# A nanobody against a DUF3077 domain-containing protein

One leucine in a loop of this DUF3077 domain-containing protein offered a binder two ways to hold on: a greasy side chain to pack against and a backbone open to hydrogen bonding. Beside it lay an acidic helix and a short strand carrying an arginine.

Target sequence: MSRNLCLTRQCLGLVTRIECSVRPLAGDNGMWTLLFAAGMAGEQPSAIKSQGPFCGPVLAESILDSIVESLTTHGYQLADDPQIWCLHLQAQLRQMNGDRGRSGGDFQFHPEH

Starting nanobody: QVQLVESGGGSVQAGGSLRLSCAASGNINIIYMVGWFRQAPGKEREGVAALKRLSGTTYYADSVKGRFTVSLDNAKNTVYLQMNSLKPEDTALYYCAAVNTGLGDRVLPVEGYKYWGQGTQVTVSA

Predicted complex (target, then binder):
């Protein structure tokens, strides 16, 4: 099941924000990814990252749990804020889905790409 | 703000079973860890069991392993403590607690938890 989380940290009056998503990848093959957007609250994200693919959501959720725990030891807290960077995360997901198609199609005897 | 309400306490004879419920309300999406605690008369409050809401990972005090089970119903925003093979030394006021951060490998100490219920009494007679 897809999941969305928001974490925030306050330091010296500034608020930083991380939005996390667990999403299935296209292709109906049971593969999943983690997506992250990070930045200052009220701005566009300054970083977007992904991890995966993972076989099934359980591994992805376990890795997310480890990341969340690490973030909370560095001053972040889970927040009940609505997701504001969903379009950025969706764009990253589409890029991952496109790259997987290209990698699959390019895996032949011409590796210069 | 998170509010926690325990229910399901009562009196039971040794060897019996009870299931406690902890219903969460308010800003429940911020809950990362939920723990069950107990305090017997004249004793310090101690951790009994805990659960990570995201992964479902569970933790138990040695004194209750194999007898107690913590579980989560996400649809009802409720954490349960199933208590089997109850003993008179399990008699205590049982509390549900929660926090919005990770606690590392020390998830049963009281000091890590922010949000607390008012408790439900469990009495186990010989």
């Amino acid at each position: 099941m897809s999941r969305n989380l928001c974490l925030t940290r306050q330091c010296l009056g500034l608020v930083t924000r991380i939005e996390c998503s667990v999403r299935p990848l296209a292709g109906d093959n049971g593969m999943w990814t983690l997506l992250f957007a990070a930045g200052m609250a009220g701005e566009q994200p300054s970083a977007i990252k992904s991890q995966g693919p993972f076989c099934g959501p359980v591994l992805a959720e376990s890795i997310l749990d480890s990341i969340v725990e690490s973030l909370t030891t560095h001053g972040y807290q889970l927040a009940d804020d609505p997701q504001i960077w969903c379009l950025h995360l969706q764009a990253q997901l589409r890029q991952m889905n496109g790259d997987r198609g290209r990698s699959g199609g390019d895996f032949q005897f011409h590796p210069e790409h | 703000q998170v509010q926690l309400v325990e229910s399901g306490g009562g009196s039971v004879q040794a060897g019996g079973s009870l299931r406690l419920s902890c219903a969460a309300s308010g800003n429940i999406n911020i809950i990362y860890m939920v723990g069950w605690f107990r305090q017997a008369p004249g004793k310090e409050r101690e951790g009994v069991a805990a659960l990570k809401r995201l992964s479902g990972t569970t933790y138990y005090a040695d004194s209750v392993k194999g007898r107690f089970t913590v579980s989560l119903d996400n649809a009802k925003n409720t954490v349960y403590l199933q208590m089997n093979s109850l003993k008179p030394e399990d008699t205590a006021l049982y509390y549900c607690a929660a926090v919005n951060t990770g606690l590392g490998d020390r998830v049963l100490p009281v000091e890590g938890y922010k949000y607390w219920g008012q408790g439900t009494q469990v009495t186990v007679s010989a």

Every structure here was computed, and each verdict on binding is a prediction drawn from a modeled interface, with nothing measured. Residues are numbered sequentially along each chain, without an antibody numbering scheme.

At the start, the nanobody's CDR1 loop reached the target's Leu78, Ala79 and Asp80, while its Tyr32 touched the helix. CDR2 met the target's Arg3, Asp65 and Glu69. CDR3 ran past Thr72 and paired backbones with Leu78. Each variant was made from, and compared with, the best design so far, called the template.

## N27Y, I31V, L54A and G102W

This variant was predicted to bind far worse. Binder Leu54 had packed against the target's Arg3, Leu64 and Asp65, and Gly102 had made a backbone hydrogen bond to Thr72. Binder Asn27 had rested on Asp80, while Ile31 only grazed Leu78. Alanine may have left a gap and tryptophan may have crowded the helix, but no reliable pose emerged to test either idea.

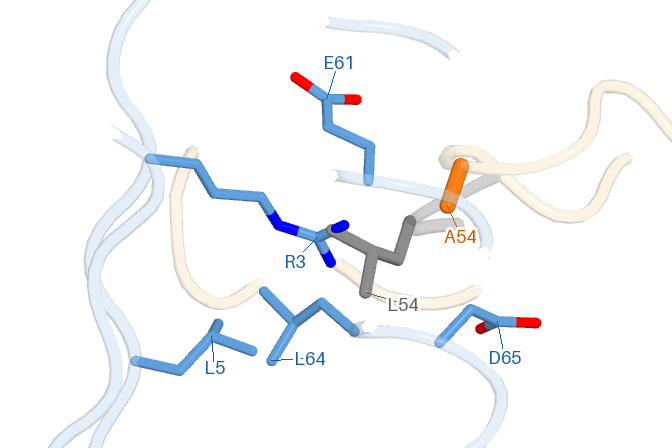
L54A is shown near target Arg3, Leu64 and Asp65, with the old side chain gray, the new one orange and target residues blue. Dashes in these pictures mark polar contacts in a single prediction; the text goes by what most predictions agree on, which may be fewer bonds.

## I30L and T101R

Predicted binding was about unchanged by this pair. Binder Leu30 kept isoleucine's contacts with the target's Ala79 and Asp80 but lost Leu78, and Arg101 kept Thr72 but lost Gln77. Elsewhere, binder Asn27 gained a hydrogen bond to Asp80, while Arg53 came near the target's similarly charged Arg3. Gains and losses may have canceled, and the template stayed.

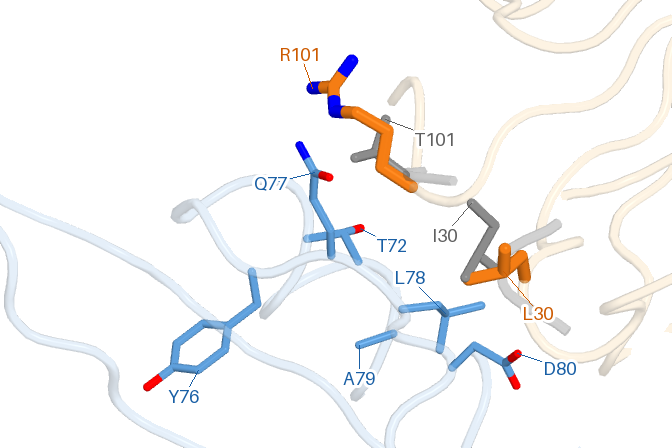
I30L and T101R are shown with target Thr72, Gln77, Leu78, Ala79 and Asp80.

## Y32N, L54H, N100K and T101E

Together these mutations were predicted to impair binding severely. Binder Tyr32 had hydrogen-bonded to the target's Asp65 and covered Val68 and Leu78, with Leu54 packed nearby. Binder Asn100 had bonded to Gln77 and the Leu78 backbone, and Thr101 had touched Thr72 and Gln77. Losing nonpolar surface at 32 and 54 was a plausible cost, though the variant could not be placed confidently and no one mutation could be blamed.

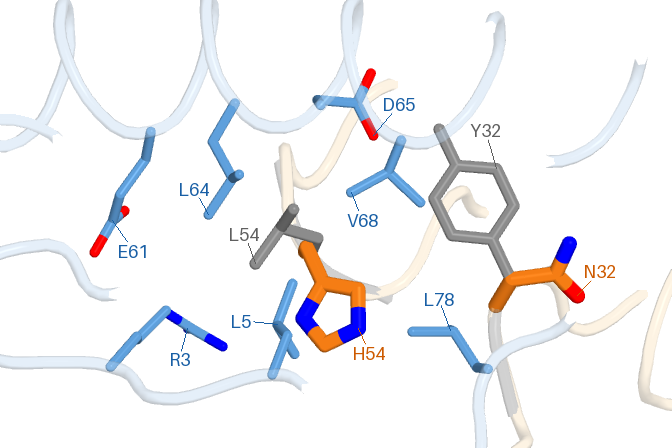
L54H and Y32N are laid onto the template's pose near target Arg3, Asp65, Val68 and Leu78.

## I30E and L103I

These changes were predicted to be harmless, though no improvement, and were not kept. Binder Glu30 still packed on the target's Ala79 and Asp80 but let go of Leu78, and Ile103 lost leucine's faint contact with Glu69. Binder Asn29 picked up packing on Asp80, and Leu54 on Leu5. Tolerance of a glutamate beside an aspartate suggested that position 30 was partly exposed to water.

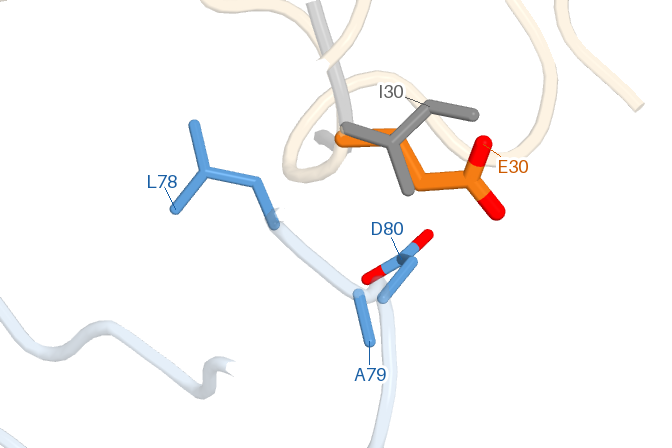
I30E is shown beside target Leu78, Ala79 and Asp80.

## S55V and T101R

This variant was predicted to bind better and became the template. Binder Val55 packed on the target's Asp65, as serine had, and Arg101 again touched Thr72 without Gln77. The backbone of binder Leu103 gained a hydrogen bond to Glu69. Valine's extra nonpolar surface may have helped, as may a positive charge facing an acidic site, but the contacts did not settle which mattered.

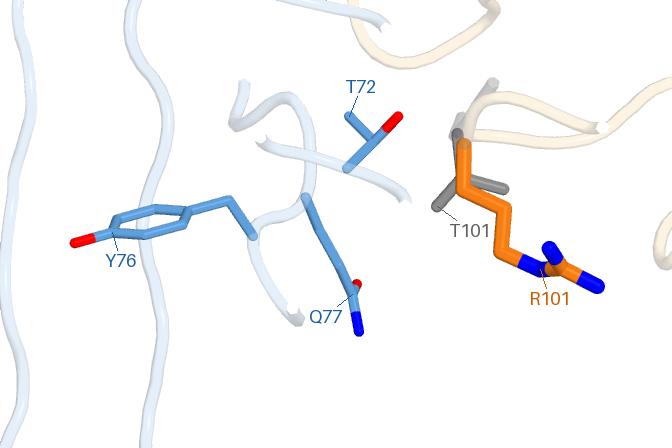
T101R is shown near target Thr72, Tyr76 and Gln77.

## I30L

On its own, I30L was predicted to improve binding, and it was carried forward. Binder Leu30 touched the target's Ala79 and Asp80 and gave up Leu78, so its own contacts did not explain the gain. However, binder Asn100 traded its hydrogen bond to Gln77 for one to the Leu78 backbone, and Arg101 settled against Gln77. Moving the side chain's branch point may have let CDR3 seat better. The same mutation had been part of a neutral pair earlier, so its value appeared to depend on context.

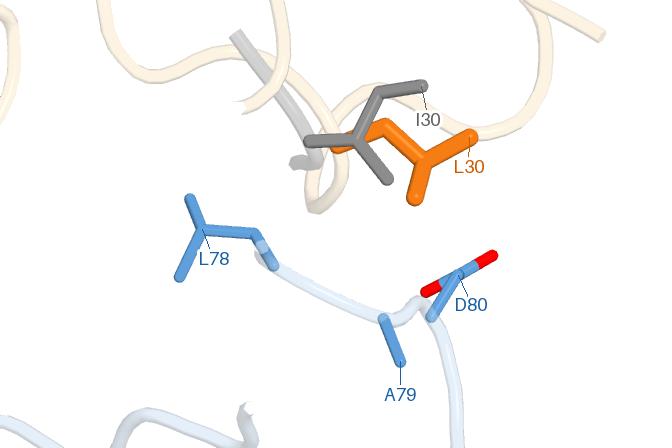
I30L is shown against target Leu78, Ala79 and Asp80.

## Y32M, K52N, L54F and G102A

Predicted binding was stronger with these mutations, and all entered the template. Binder Met32 gave up tyrosine's hydrogen bonds to the target's Asp65 and Glu69, kept its packing on Val68, Glu69 and Leu78, and added Thr72. Binder Asn52 replaced lysine's salt bridges to those acids with a hydrogen bond to Glu69. Phe54 left Arg3 and Leu64 and spread across Leu5, Asp65, Val68 and Leu78. Ala102 retained the backbone bond to Thr72 and added packing on Glu69.

Elsewhere, the backbone of binder Gln1 bonded to Asp80, Asn29 met Leu5 and Leu30 regained Leu78, while Val55 left Asp65 and Gly104 lost its bond to Glu69. Exposed salt bridges often contribute little because water competes for the charges. Fuller coverage of the target's nonpolar patch probably outweighed them, though the credit belonged to the group.

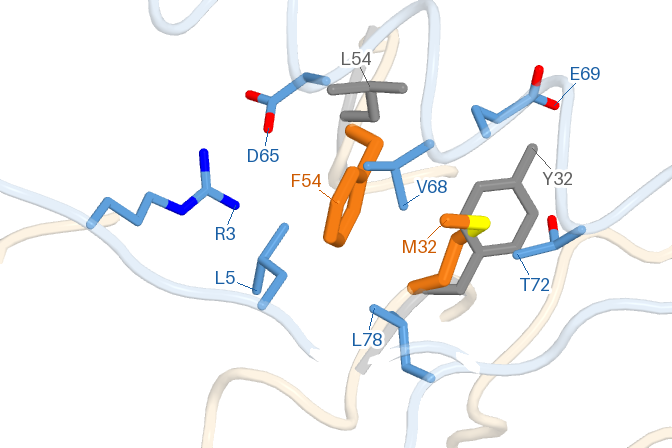
L54F and Y32M are shown near target Leu5, Val68, Thr72 and Leu78, with the old binder laid onto the new pose.

## F54W and N100D

The pair was predicted to be very harmful. Binder Phe54 had fitted among the target's Leu5, Asp65, Val68 and Leu78, and Asn100 had bonded to the Leu78 backbone. Tryptophan may have been too broad, and aspartate lacks the side-chain hydrogen bond donor of asparagine. With no dependable pose, both explanations remained inferences.

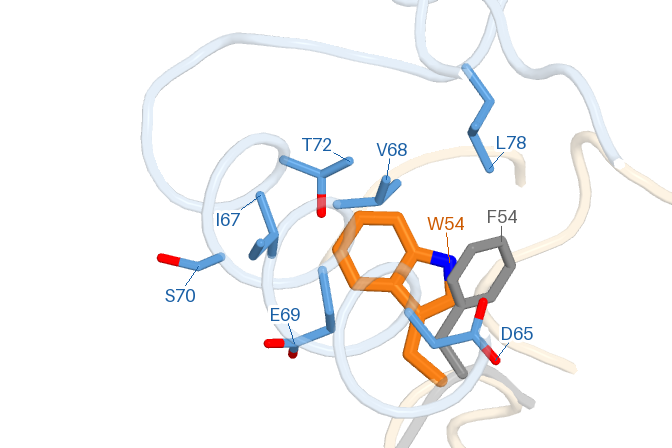
F54W is laid onto the template's pose near target Asp65, Val68, Glu69 and Leu78.

## N27S, N29Y, F54A and V55P

Predicted binding became much weaker with this set, and the binder found no convincing position. Its Asn27 had hydrogen-bonded to the target's Asp80, its Asn29 had bonded to the Asn4 backbone and packed on Leu5, and its Val55 had leaned on Glu69. Alanine removed the ring that covered the nonpolar patch, and proline may have distorted CDR2, but their effects could not be separated from the CDR1 changes.

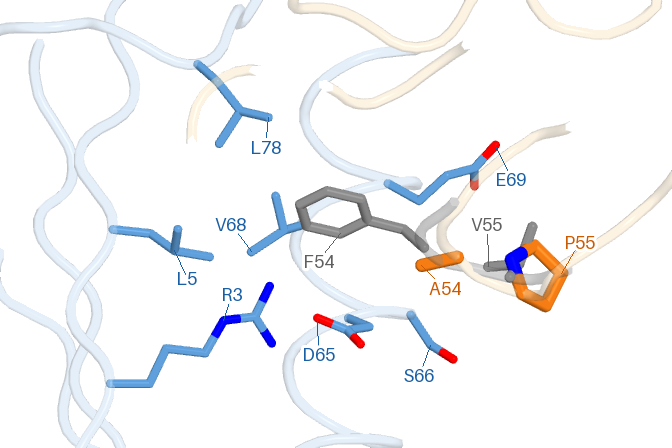
F54A and V55P are laid onto the template's pose near target Leu5, Asp65, Val68, Glu69 and Leu78.

## N29R and F54I

This variant was predicted to bind much worse. Binder Asn29 had sat against the target's Asn4 and Leu5, where an arginine might be repelled by neighboring Arg3. Isoleucine is nonpolar but branches near the backbone, and may not have matched Phe54's reach toward Val68 and Leu78. The pose was too uncertain to distinguish these possibilities.

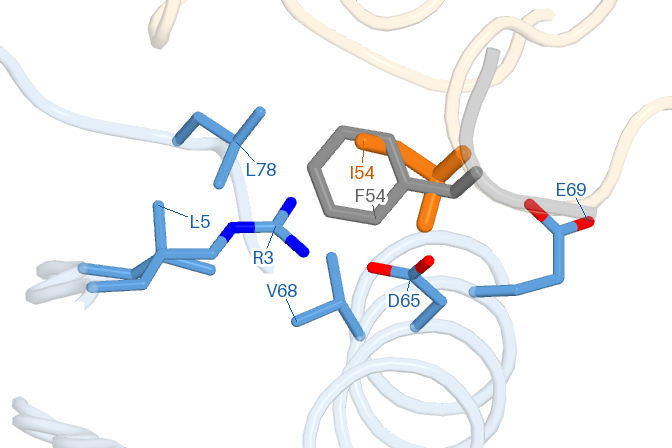
F54I is shown near target Leu5, Asp65, Val68 and Leu78.

## N29D and F54Y

These mutations were predicted to be helpful, and both joined the template. Binder Asp29 exchanged the hydrogen bond to the target's Asn4 backbone for a salt bridge with Arg3, while still packing on Leu5. Binder Tyr54 kept Asp65, Val68 and Leu78, traded Leu5 for Glu69, and hydrogen-bonded to Arg3. The pair apparently gave that arginine suitable partners without sacrificing the ring's packing, although neither mutation was tested alone.

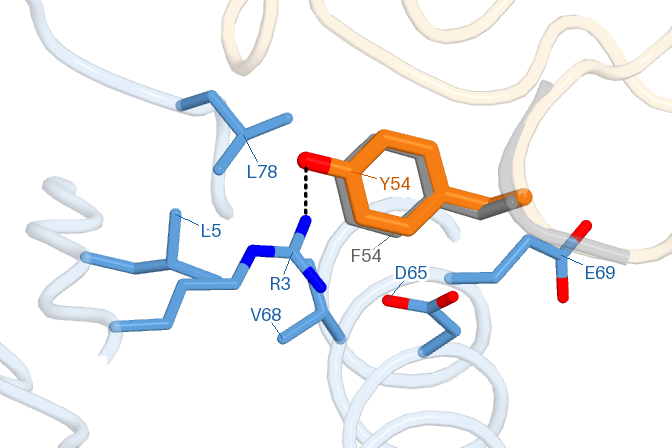
F54Y is shown with target Arg3, Asp65, Val68, Glu69 and Leu78.

## Y54N

This single mutation was predicted to impair binding sharply, and no trustworthy pose remained. Binder Tyr54 had both bonded to the target's Arg3 and covered Val68 and Leu78. Asparagine can form hydrogen bonds but is short and polar, so the result suggested that this position needed reach and nonpolar surface.

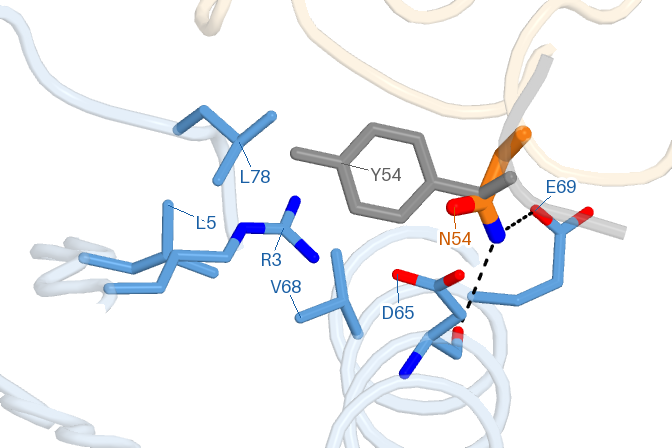
Y54N is shown near target Arg3, Asp65, Val68 and Leu78.

## Y54K and A102Y

Predicted binding was far weaker for this pair, whose placement was unresolved. Lysine at binder position 54 removed the ring and put a positive charge where tyrosine had bonded to the target's Arg3. Tyrosine at 102 added bulk where alanine had sat close against Glu69 and Thr72. Either could have disrupted the interface.

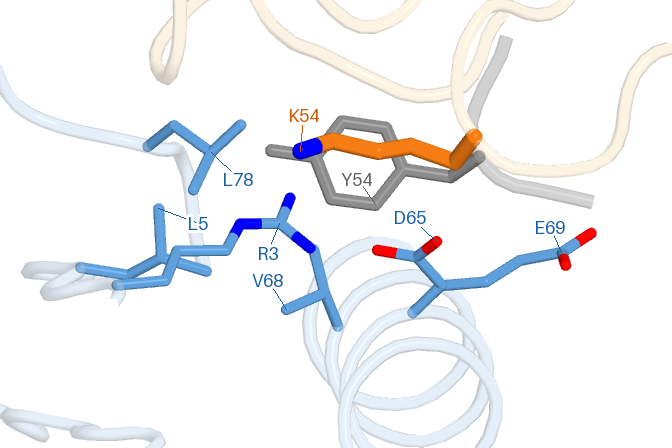
Y54K is shown near target Arg3, Asp65, Glu69 and Leu78.

## D29N, L30M, V55S and R101F

This combination was predicted to bind far worse. It removed the charge behind binder Asp29's salt bridge with the target's Arg3. It also altered Leu30's packing on Leu78, Ala79 and Asp80, Val55's on Glu69, and Arg101's on Thr72 and Gln77. Asn29 and Ser55 had served in earlier templates, so reverting them seemed an incomplete explanation, and no credible pose was available to say more.

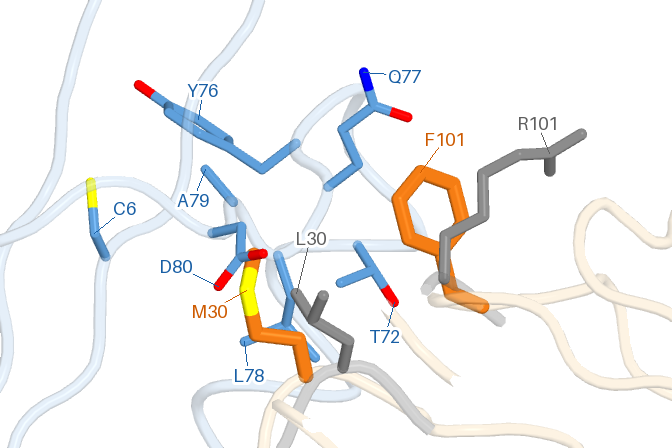
R101F and L30M are laid onto the template's pose near target Thr72, Gln77, Leu78, Ala79 and Asp80.

## N100G

N100G was predicted to be harmful, though less drastically. Binder Gly100 preserved the backbone pairing with the target's Leu78 but lost asparagine's side-chain bond to that backbone. Binder Asn27 also stopped packing on Asp80, while Arg53 moved away from Arg3. The missing bond, perhaps with a floppier CDR3, probably outweighed any relief of charge repulsion.

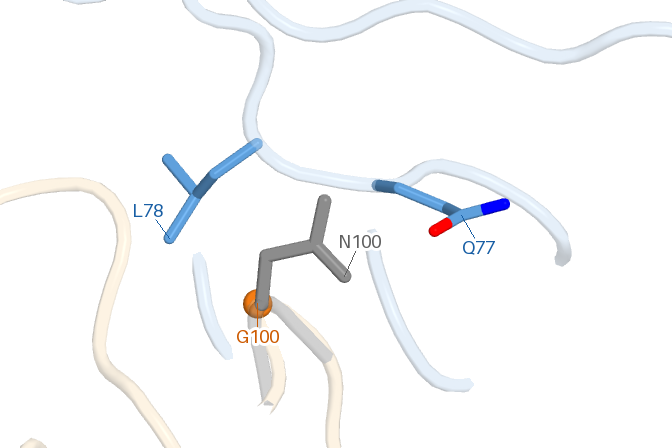
N100G is shown beside target Gln77 and Leu78.

## A102K

With A102K, predicted binding was much weaker. Binder Lys102 kept the backbone bond to the target's Thr72 and the packing on Glu69, and even added a salt bridge to Glu69 and contact with Thr73. Yet binder Met32 lost Leu78, and Asn27 lost its packing on Asp80. The long side chain may have nudged the nanobody off its seat, a reading consistent with the poor predictions for variants carrying tryptophan or tyrosine here.

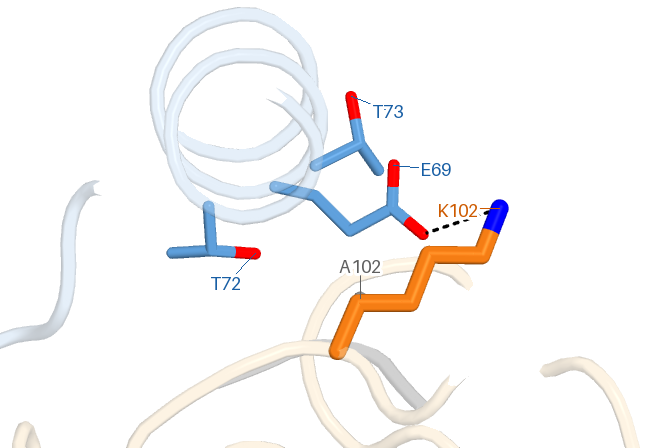
A102K is shown with target Glu69, Thr72 and Thr73.

## The final design

The best design was the template formed by N29D and F54Y. Relative to the start, it carried N29D, I30L, Y32M, K52N, L54Y, S55V, T101R and G102A. It was predicted to bind far better than the starting nanobody, with a confidently modeled interface.

Final nanobody: QVQLVESGGGSVQAGGSLRLSCAASGNIDLIMMVGWFRQAPGKEREGVAALNRYVGTTYYADSVKGRFTVSLDNAKNTVYLQMNSLKPEDTALYYCAAVNRALGDRVLPVEGYKYWGQGTQVTVSA

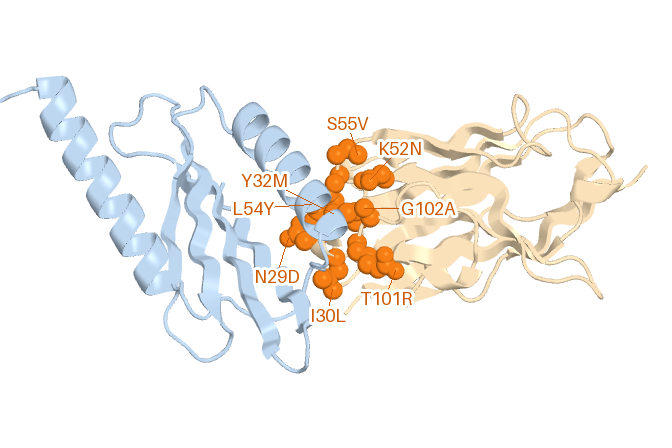
The final complex is shown with the target pale blue, the binder pale orange and the side chains that differ from the start as orange spheres.

## What this target wants

The predictions favored covering the target's Val68 and Leu78 with nonpolar side chains: tyrosine or phenylalanine at binder position 54, methionine at 32, and leucine at 30 along the Leu78 loop. Around that core they favored well-placed polar partners, with Asp29 and Tyr54 meeting the target's Arg3 and Asn100 bonding to the Leu78 backbone. Binder position 102 was best kept small, as alanine or glycine, with its backbone bonded to Thr72. Asn52, Val55 and Arg101 suited the helix side, though none was tested alone.

The clearest things to avoid were a short polar residue at 54, loss of the side chain at 100, and a long side chain at 102. Combined mutations also cast doubt on other replacements for the ring at 54 and on added positive charge near the target's Arg3. Salt bridges to the acidic helix were dispensable in these models, and adding one did not make up for lost packing on Leu78.